Interviewer: What surface does this minibinder cover on its target, large ribosomal subunit protein uL16 from Pyrococcus furiosus?

The target sequence is: MALRPAKIDRYVDKPAYTRREYIRGAPGPKITIFDMGNPAGDFEFEVSLHTAEPVQIRQNALEAARQQVNRYLQKNVGRSNYHFKIRVYPFQVLRENPMATGRKADRYGNGMRRPFGKPIGLAARLKKDQKILSIRVNRQHLKFAIEGARRAAMKFPCKCYYRIYDKEGNDVTTKILSQSL

The 67-residue starting binder is: QIEEKIEEIKDQIEDIIEDIQRIIELEENGEEIDPFTGFSIKDLIELLIAQIERLIQLIKELIELIQ

In silico complex, binder last:
Amino acid sequence: MALRPAKIDRYVDKPAYTRREYIRGAPGPKITIFDMGNPAGDFEFEVSLHTAEPVQIRQNALEAARQQVNRYLQKNVGRSNYHFKIRVYPFQVLRENPMATGRKADRYGNGMRRPFGKPIGLAARLKKDQKILSIRVNRQHLKFAIEGARRAAMKFPCKCYYRIYDKEGNDVTTKILSQSL
Amino acid sequence: QIEEKIEEIKDQIEDIIEDIQRIIELEENGEEIDPFTGFSIKDLIELLIAQIERLIQLIKELIELIQ
């Protein structure tokens, strides 16, 4: 079954989320790896990608971004020289809209007349400004981390932006961009 | 496997073409800065060179597999 377009599923004000563990027949998780590179490394900077708006991001988009960015960082930075982490988990079960039995299909009070739509996927439900992922690197690899964040953003159905933090947690994005990278 | 290496090389060439197209688009629009990253054209060229260096490495690895 084909998944619906991601732009349709970014409405976070739709019905309350449903966790996978409460739904029989829900699809298994596609994204299962959230930490890549060297988690134990000591890195100077963290590049974080944030959503600019409330959104649901499907697990397929998360996995696509994970694969592309991890491949890019492995090629250009080397596995021991970065830590790439997906910071959101797709708890929300997505469903097809159910087929109604005409306009008067309202017999679902305490009855079983309104069937739920078929589970078609999982999504992460994000608030405005929420961190989607992070890439920790040292100064010499910072351009690759920023480009990695851009490549991830291209897989998502929302406007995104990035920030750069130092070890103390200070936002140094403007300072870094005013310097030569 | 030789076939897997060939696919890696094809993928790398596609990435390089996309990087070149991105730079050309910025120049055609008269833009000096990539709007998402804040990178200059010079920065994008440095990233492109890194991709070309990776392509050269992949080709060397293919040659080693054939031998």

Designer: It covers a mostly helical surface, where lysines and arginines lie beside hydrophobic side chains, using two helices and their connecting loop. Every structure and outcome here is computed, so none reflects a measured affinity. Each step modifies the best binder so far, called the reference.

Interviewer: What comes of Gln1Asn, Gln12Thr and Gln21Arg?

Designer: Of these, only Gln12, in helix 1, has a steady contact, a hydrogen bond to target Lys75. The variant scores above the start and becomes the reference. Thr12 keeps that bond, and binder Asp11 and Gln51 also engage the lysine, which may help, though no single substitution can be credited.

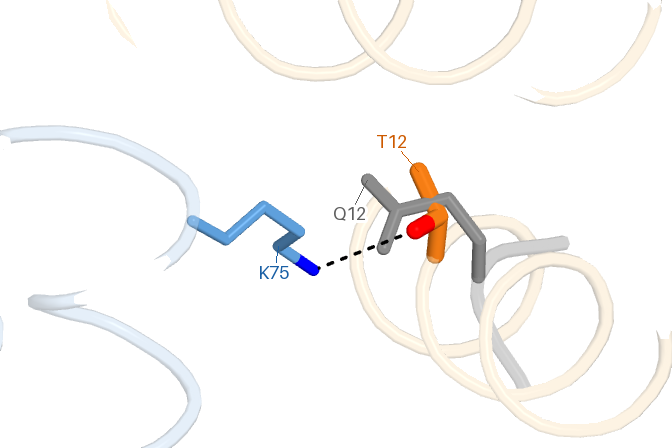
Gln12Thr beside target Lys75, with the old side chain gray, the new one orange and target residues blue. Dashes in these pictures mark polar contacts in a single prediction; a bond that most other predictions lack is treated as absent in the text.

Interviewer: And Asp11Glu, Arg22Gln and Asp43Leu?

Designer: All three original residues form salt bridges: Asp11 with target Arg71 and Lys75, Arg22 with target Glu147, and Asp43, in helix 2, with target Lys143. This scores far below the reference. Leu43 reaches target Leu181, but all those bridges vanish, a plausible cost.

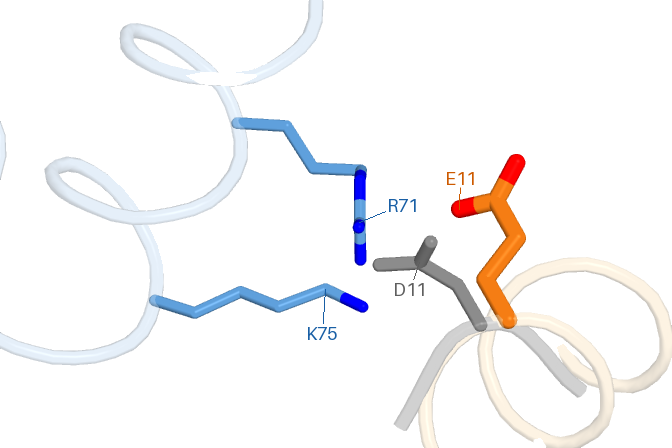
Asp11Glu with target Arg71 and Lys75.

Interviewer: Suppose Asp11Glu and Asp43Leu come with Asp19Asn?

Designer: Asp19, in helix 1, sits near the similarly charged target Glu147. The combination scores below the reference. Glu11 keeps both bridges, but binder Leu43, Glu46 and Leu47 lack the earlier contacts with target Lys143, perhaps outweighing any relief from repulsion.

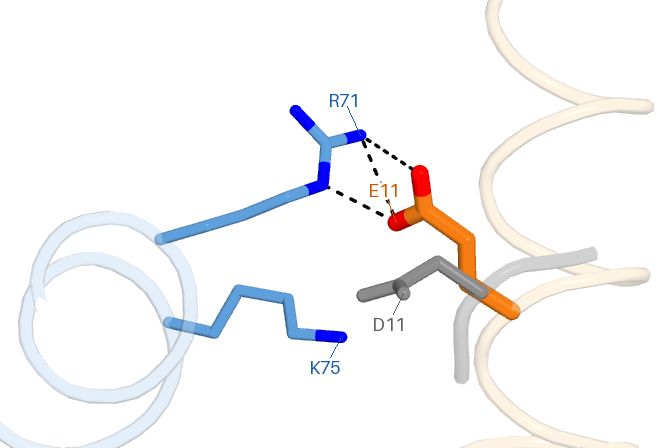
Asp11Glu beside target Arg71 and Lys75.

Interviewer: How about Thr37Ile, Gln51Met and Glu53Lys?

Designer: Loop residue Thr37 rests against target Ile146 and Arg150, with a backbone hydrogen bond to target Tyr162. In helix 2, Gln51 hydrogen-bonds to target Lys75 and Asn76, while Glu53 has no steady partner. The result scores below the reference. Ile37 retains the loop contacts, and Met51 trades its bonds for contact with target Tyr72, but the cause is not isolated.

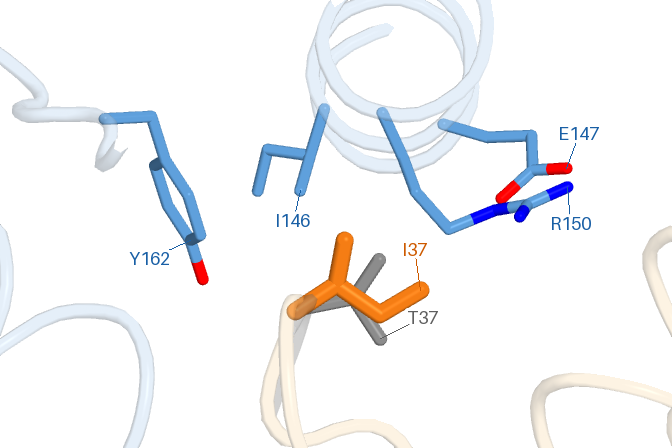
Thr37Ile with target Ile146, Glu147, Arg150 and Tyr162.

Interviewer: What about Asp11Glu, Asp19Asn, Arg22Gln and Asp43Leu together?

Designer: These replace the same three bridging residues, plus the aspartate near target Glu147, and score far below the reference. Gln22 hydrogen-bonds to target Arg150, but the bridges disappear. The drop is smaller without Arg22Gln, suggesting that arginine helps in this background.

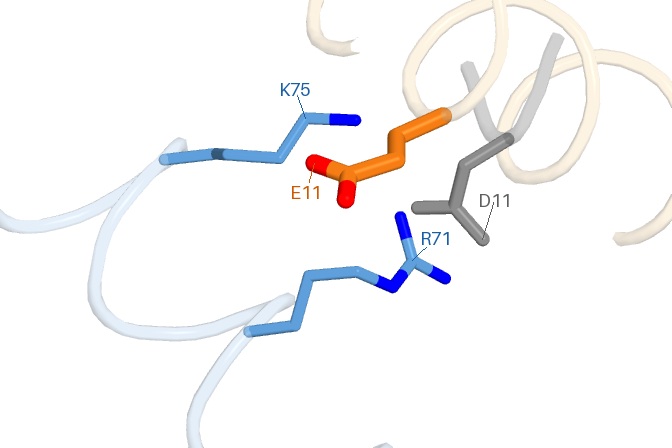
Asp11Glu and the target's Arg71 and Lys75.

Interviewer: And Asp19Asn and Arg22Gln with Ile33Arg?

Designer: Asp19 and Arg22 lie by target Glu147, while loop residue Ile33 has no lasting contact. This step scores far below the reference. None of the replacements engages the target firmly, and binder Asp11 loses its bridge to target Lys75, so lost charge pairing may be responsible.

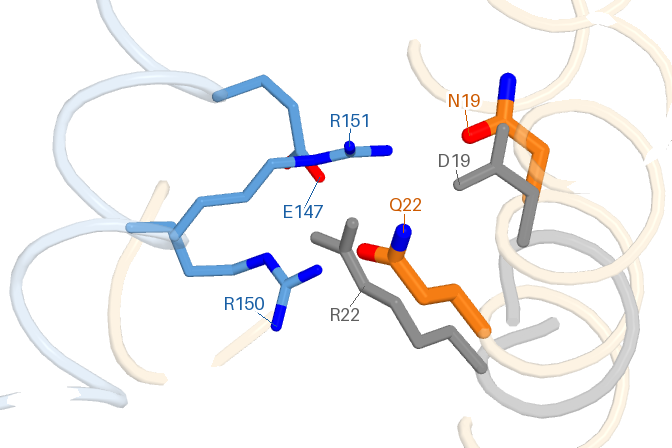
Arg22Gln and Asp19Asn with target Glu147, Arg150 and Arg151.

Interviewer: What happens with Thr12Asp, Thr37Pro, Gly38Trp and Glu46Gln?

Designer: Thr12 bonds to target Lys75, Thr37 to target Tyr162, and Glu46 pairs with target Lys143. Gly38 grazes target Tyr162 and Leu177. The variant scores far below the reference, with no reliable placement. Proline and tryptophan could distort the loop, but that is conjecture.

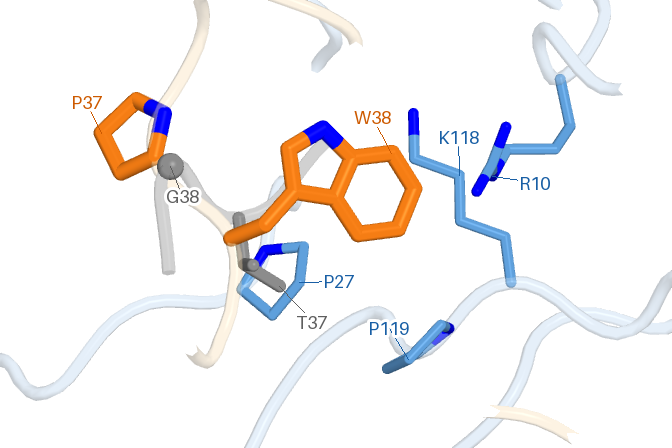
Gly38Trp and Thr37Pro, with the reference binder superimposed, and target Arg10, Pro27, Lys118 and Pro119.

Interviewer: How do Asp11Glu, Ser40Asp and Asp43Leu fare?

Designer: The two original aspartates bridge to target Arg71, Lys75 and Lys143, and loop residue Ser40 has no steady partner. This scores about level with the reference, which stays. Glu11 bridges to target Arg71, binder Glu8 picks up target Lys75, and Leu43 meets target Leu181, so gains may offset losses.

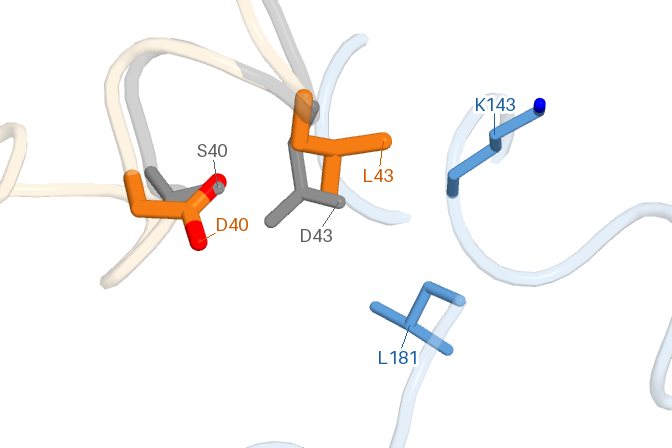
Asp43Leu and Ser40Asp with target Lys143 and Leu181.

Interviewer: What about Asp11Glu, Arg22Gln, Asp43Leu and Gln51Ser?

Designer: That replaces the three bridging residues and the glutamine bonded to target Lys75 and Asn76. It scores above the reference, and all four carry forward. Glu11 contacts target Arg71 and bridges to target Lys75, Gln22 hydrogen-bonds to target Arg150, and Leu43 lies against target Lys143 and Leu181.

Without Gln51Ser, this set scores far below the same reference, so serine makes the difference here. It has no steady target contact, but its smaller size may let the other residues settle better.

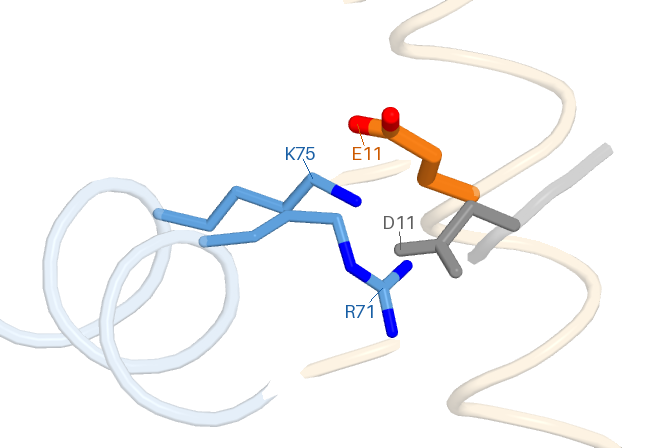
Asp11Glu shown with target Arg71 and Lys75.

Interviewer: And Asn1Gln, Glu18Asp, Phe36Glu and Ile66Leu?

Designer: Asn1 and Ile66 lack steady contacts. Glu18, in helix 1, bridges to target Arg150 and touches target Arg151 and Met154. Loop residue Phe36 nestles among target Leu49, Ala149, Arg150, Ala153, Cys160, Tyr161 and Tyr162. The design scores far below the reference and cannot be placed confidently. A charge in that largely hydrophobic pocket is a likely contributor.

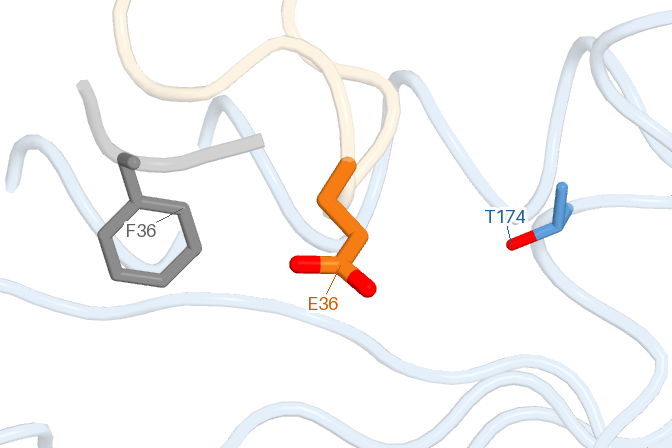
Phe36Glu, with the reference binder superimposed, and target Thr174.

Interviewer: What comes of Glu11Asn, Phe36Trp and Thr37Asp?

Designer: Glu11 engages target Arg71 and Lys75, Phe36 fills the pocket, and Thr37 adjoins target Ile146. Together the substitutions score far below the reference, leaving the pose uncertain. Tryptophan may be too bulky, though either accompanying change could be responsible.

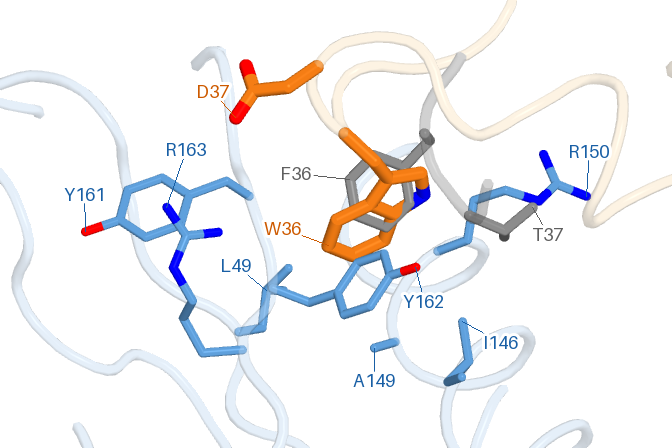
Phe36Trp and Thr37Asp with target Leu49, Ile146, Arg150 and Tyr162.

Interviewer: How about Glu8Trp, Glu11Ala and Glu18Gln?

Designer: Glu8 only brushes target Lys75, whereas Glu11 bridges to it and Glu18 to target Arg150. This scores far below the reference. No dependable pose emerges, but stripping acids from helix 1 probably spoils its match to the basic surface.

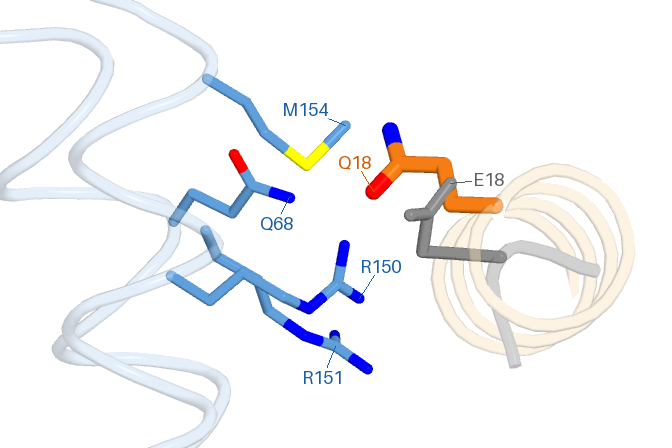
Glu18Gln with target Gln68, Arg150, Arg151 and Met154.

Interviewer: And Glu11Asp, Phe39Arg and Leu43Asp?

Designer: Glu11 pairs with target Lys75. Loop residue Phe39 and Leu43 both cover target Lys143 and Leu181, with Phe39 also reaching target Ile146. The step scores far below the reference, and its placement is unreliable. Both aspartates occur in earlier references, so suspicion falls on arginine replacing a hydrophobic ring.

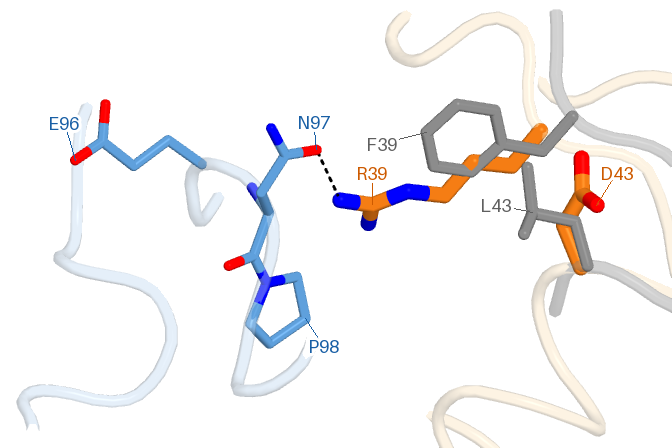
Phe39Arg and Leu43Asp, with the reference binder superimposed, and target Glu96, Asn97 and Pro98.

Interviewer: What happens with Asp19Asn, Ser40Asp and Ile66Leu?

Designer: Only Asp19 has steady contacts, bridging to target Arg151 while lying near target Glu147. The variant scores slightly above the reference and replaces it. Asn19 just grazes both, and the other two remain without partners. Relieving repulsion may narrowly outweigh losing the bridge here, although earlier combinations containing Asp19Asn score below their reference.

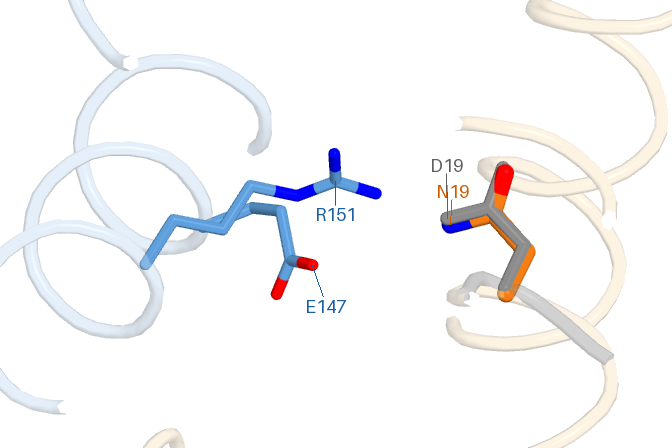
Asp19Asn with target Glu147 and Arg151.

Interviewer: How do Asp15His, Gln22Glu, Leu43Glu and Leu47Ile fare?

Designer: Asp15 bridges to target Arg71 and Arg151, and Gln22 bonds to target Arg150. Between them, the leucines cover target Lys143, Phe144, Glu147 and Leu181. This scores far below the reference, without a trustworthy pose. Both charge pairing and hydrophobic packing may suffer.

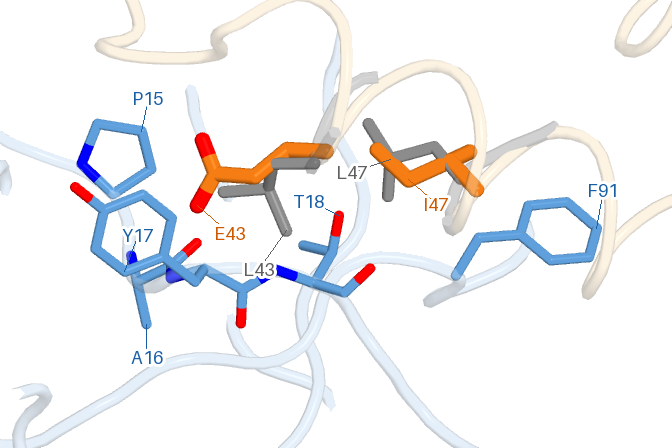
Leu43Glu and Leu47Ile, with the reference binder superimposed, and target Pro15, Tyr17 and Phe91.

Interviewer: What about Glu11Phe, Phe36Glu and Thr37Asn?

Designer: The originals supply the bridge to target Lys75, the ring in the pocket and the backbone bond to target Tyr162. Their replacements score far below the reference. The pose is unresolved, again consistent with the pocket disfavoring charge, though Phe36Glu is not isolated.

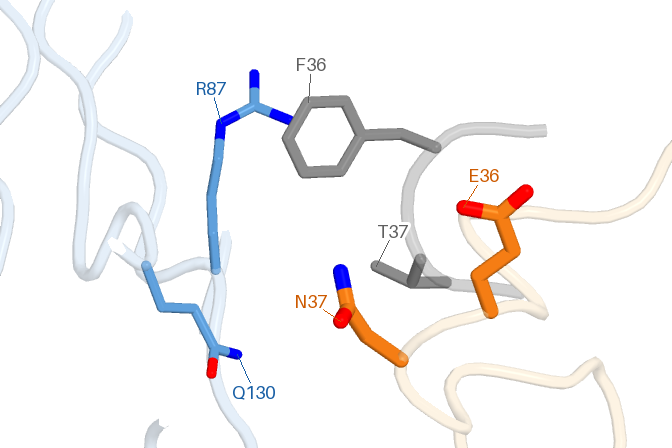
Phe36Glu and Thr37Asn, with the reference binder superimposed, and target Arg87 and Gln130.

Interviewer: And Lys10Glu, Arg21Gln and Gln22Lys?

Designer: Among these helix 1 residues, only Gln22 has a steady partner, target Arg150. The result scores far below the reference. Lys22 puts positive charge beside that arginine, and binder Glu18 loses contact with target Arg151 and Met154. Repulsion is plausible, since lysine lacks the compensating bridge that the earlier Arg22 makes to target Glu147.

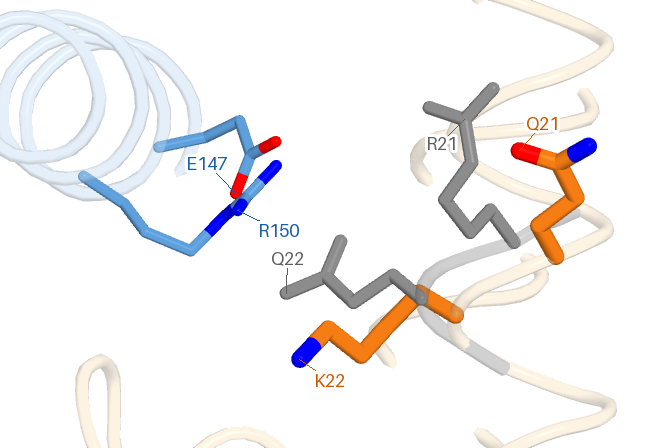
Gln22Lys and Arg21Gln with target Glu147 and Arg150.

Interviewer: Which design is best overall?

Designer: The one carrying Gln1Asn, Asp11Glu, Gln12Thr, Asp19Asn, Gln21Arg, Arg22Gln, Ser40Asp, Asp43Leu, Gln51Ser and Ile66Leu. It scores far above the start, with a confidently predicted interface.

Its sequence is: NIEEKIEEIKETIEDIIENIRQIIELEENGEEIDPFTGFDIKLLIELLIASIERLIQLIKELIELLQ

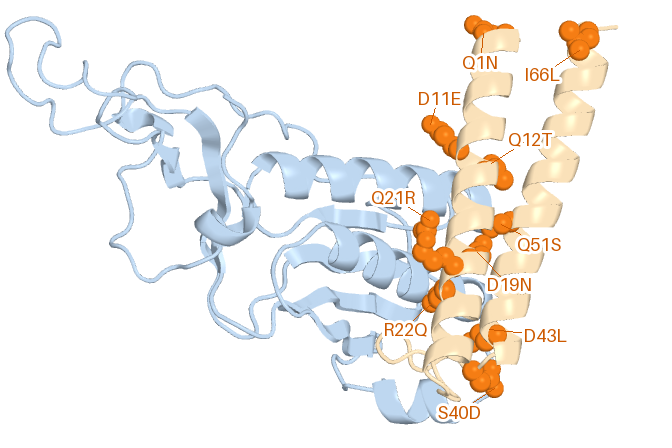
The whole final complex, with the target pale blue, the binder pale orange and side chains that differ from the start as orange spheres.

Interviewer: What does this target want from a binder?

Designer: The predictions favor acids at binder positions 11, 15 and 18, facing target Arg71, Lys75, Arg150 and Arg151. In the loop, they favor phenylalanines at 36 and 39 for hydrophobic packing, with Thr37 making a backbone bond to target Tyr162. On helix 2, nonpolar Leu43, Leu47 and Ala50 cover the patch around target Lys143, Phe144 and Leu181, while binder Glu46 pairs with that lysine.

Context matters: neutral Gln22, together with Glu11 and Leu43, is favored only alongside the small Ser51. The predictions argue against charges at 36 or 39, lysine at 22 and removing the bridging acids of helix 1, though each warning rests on substitutions made in groups.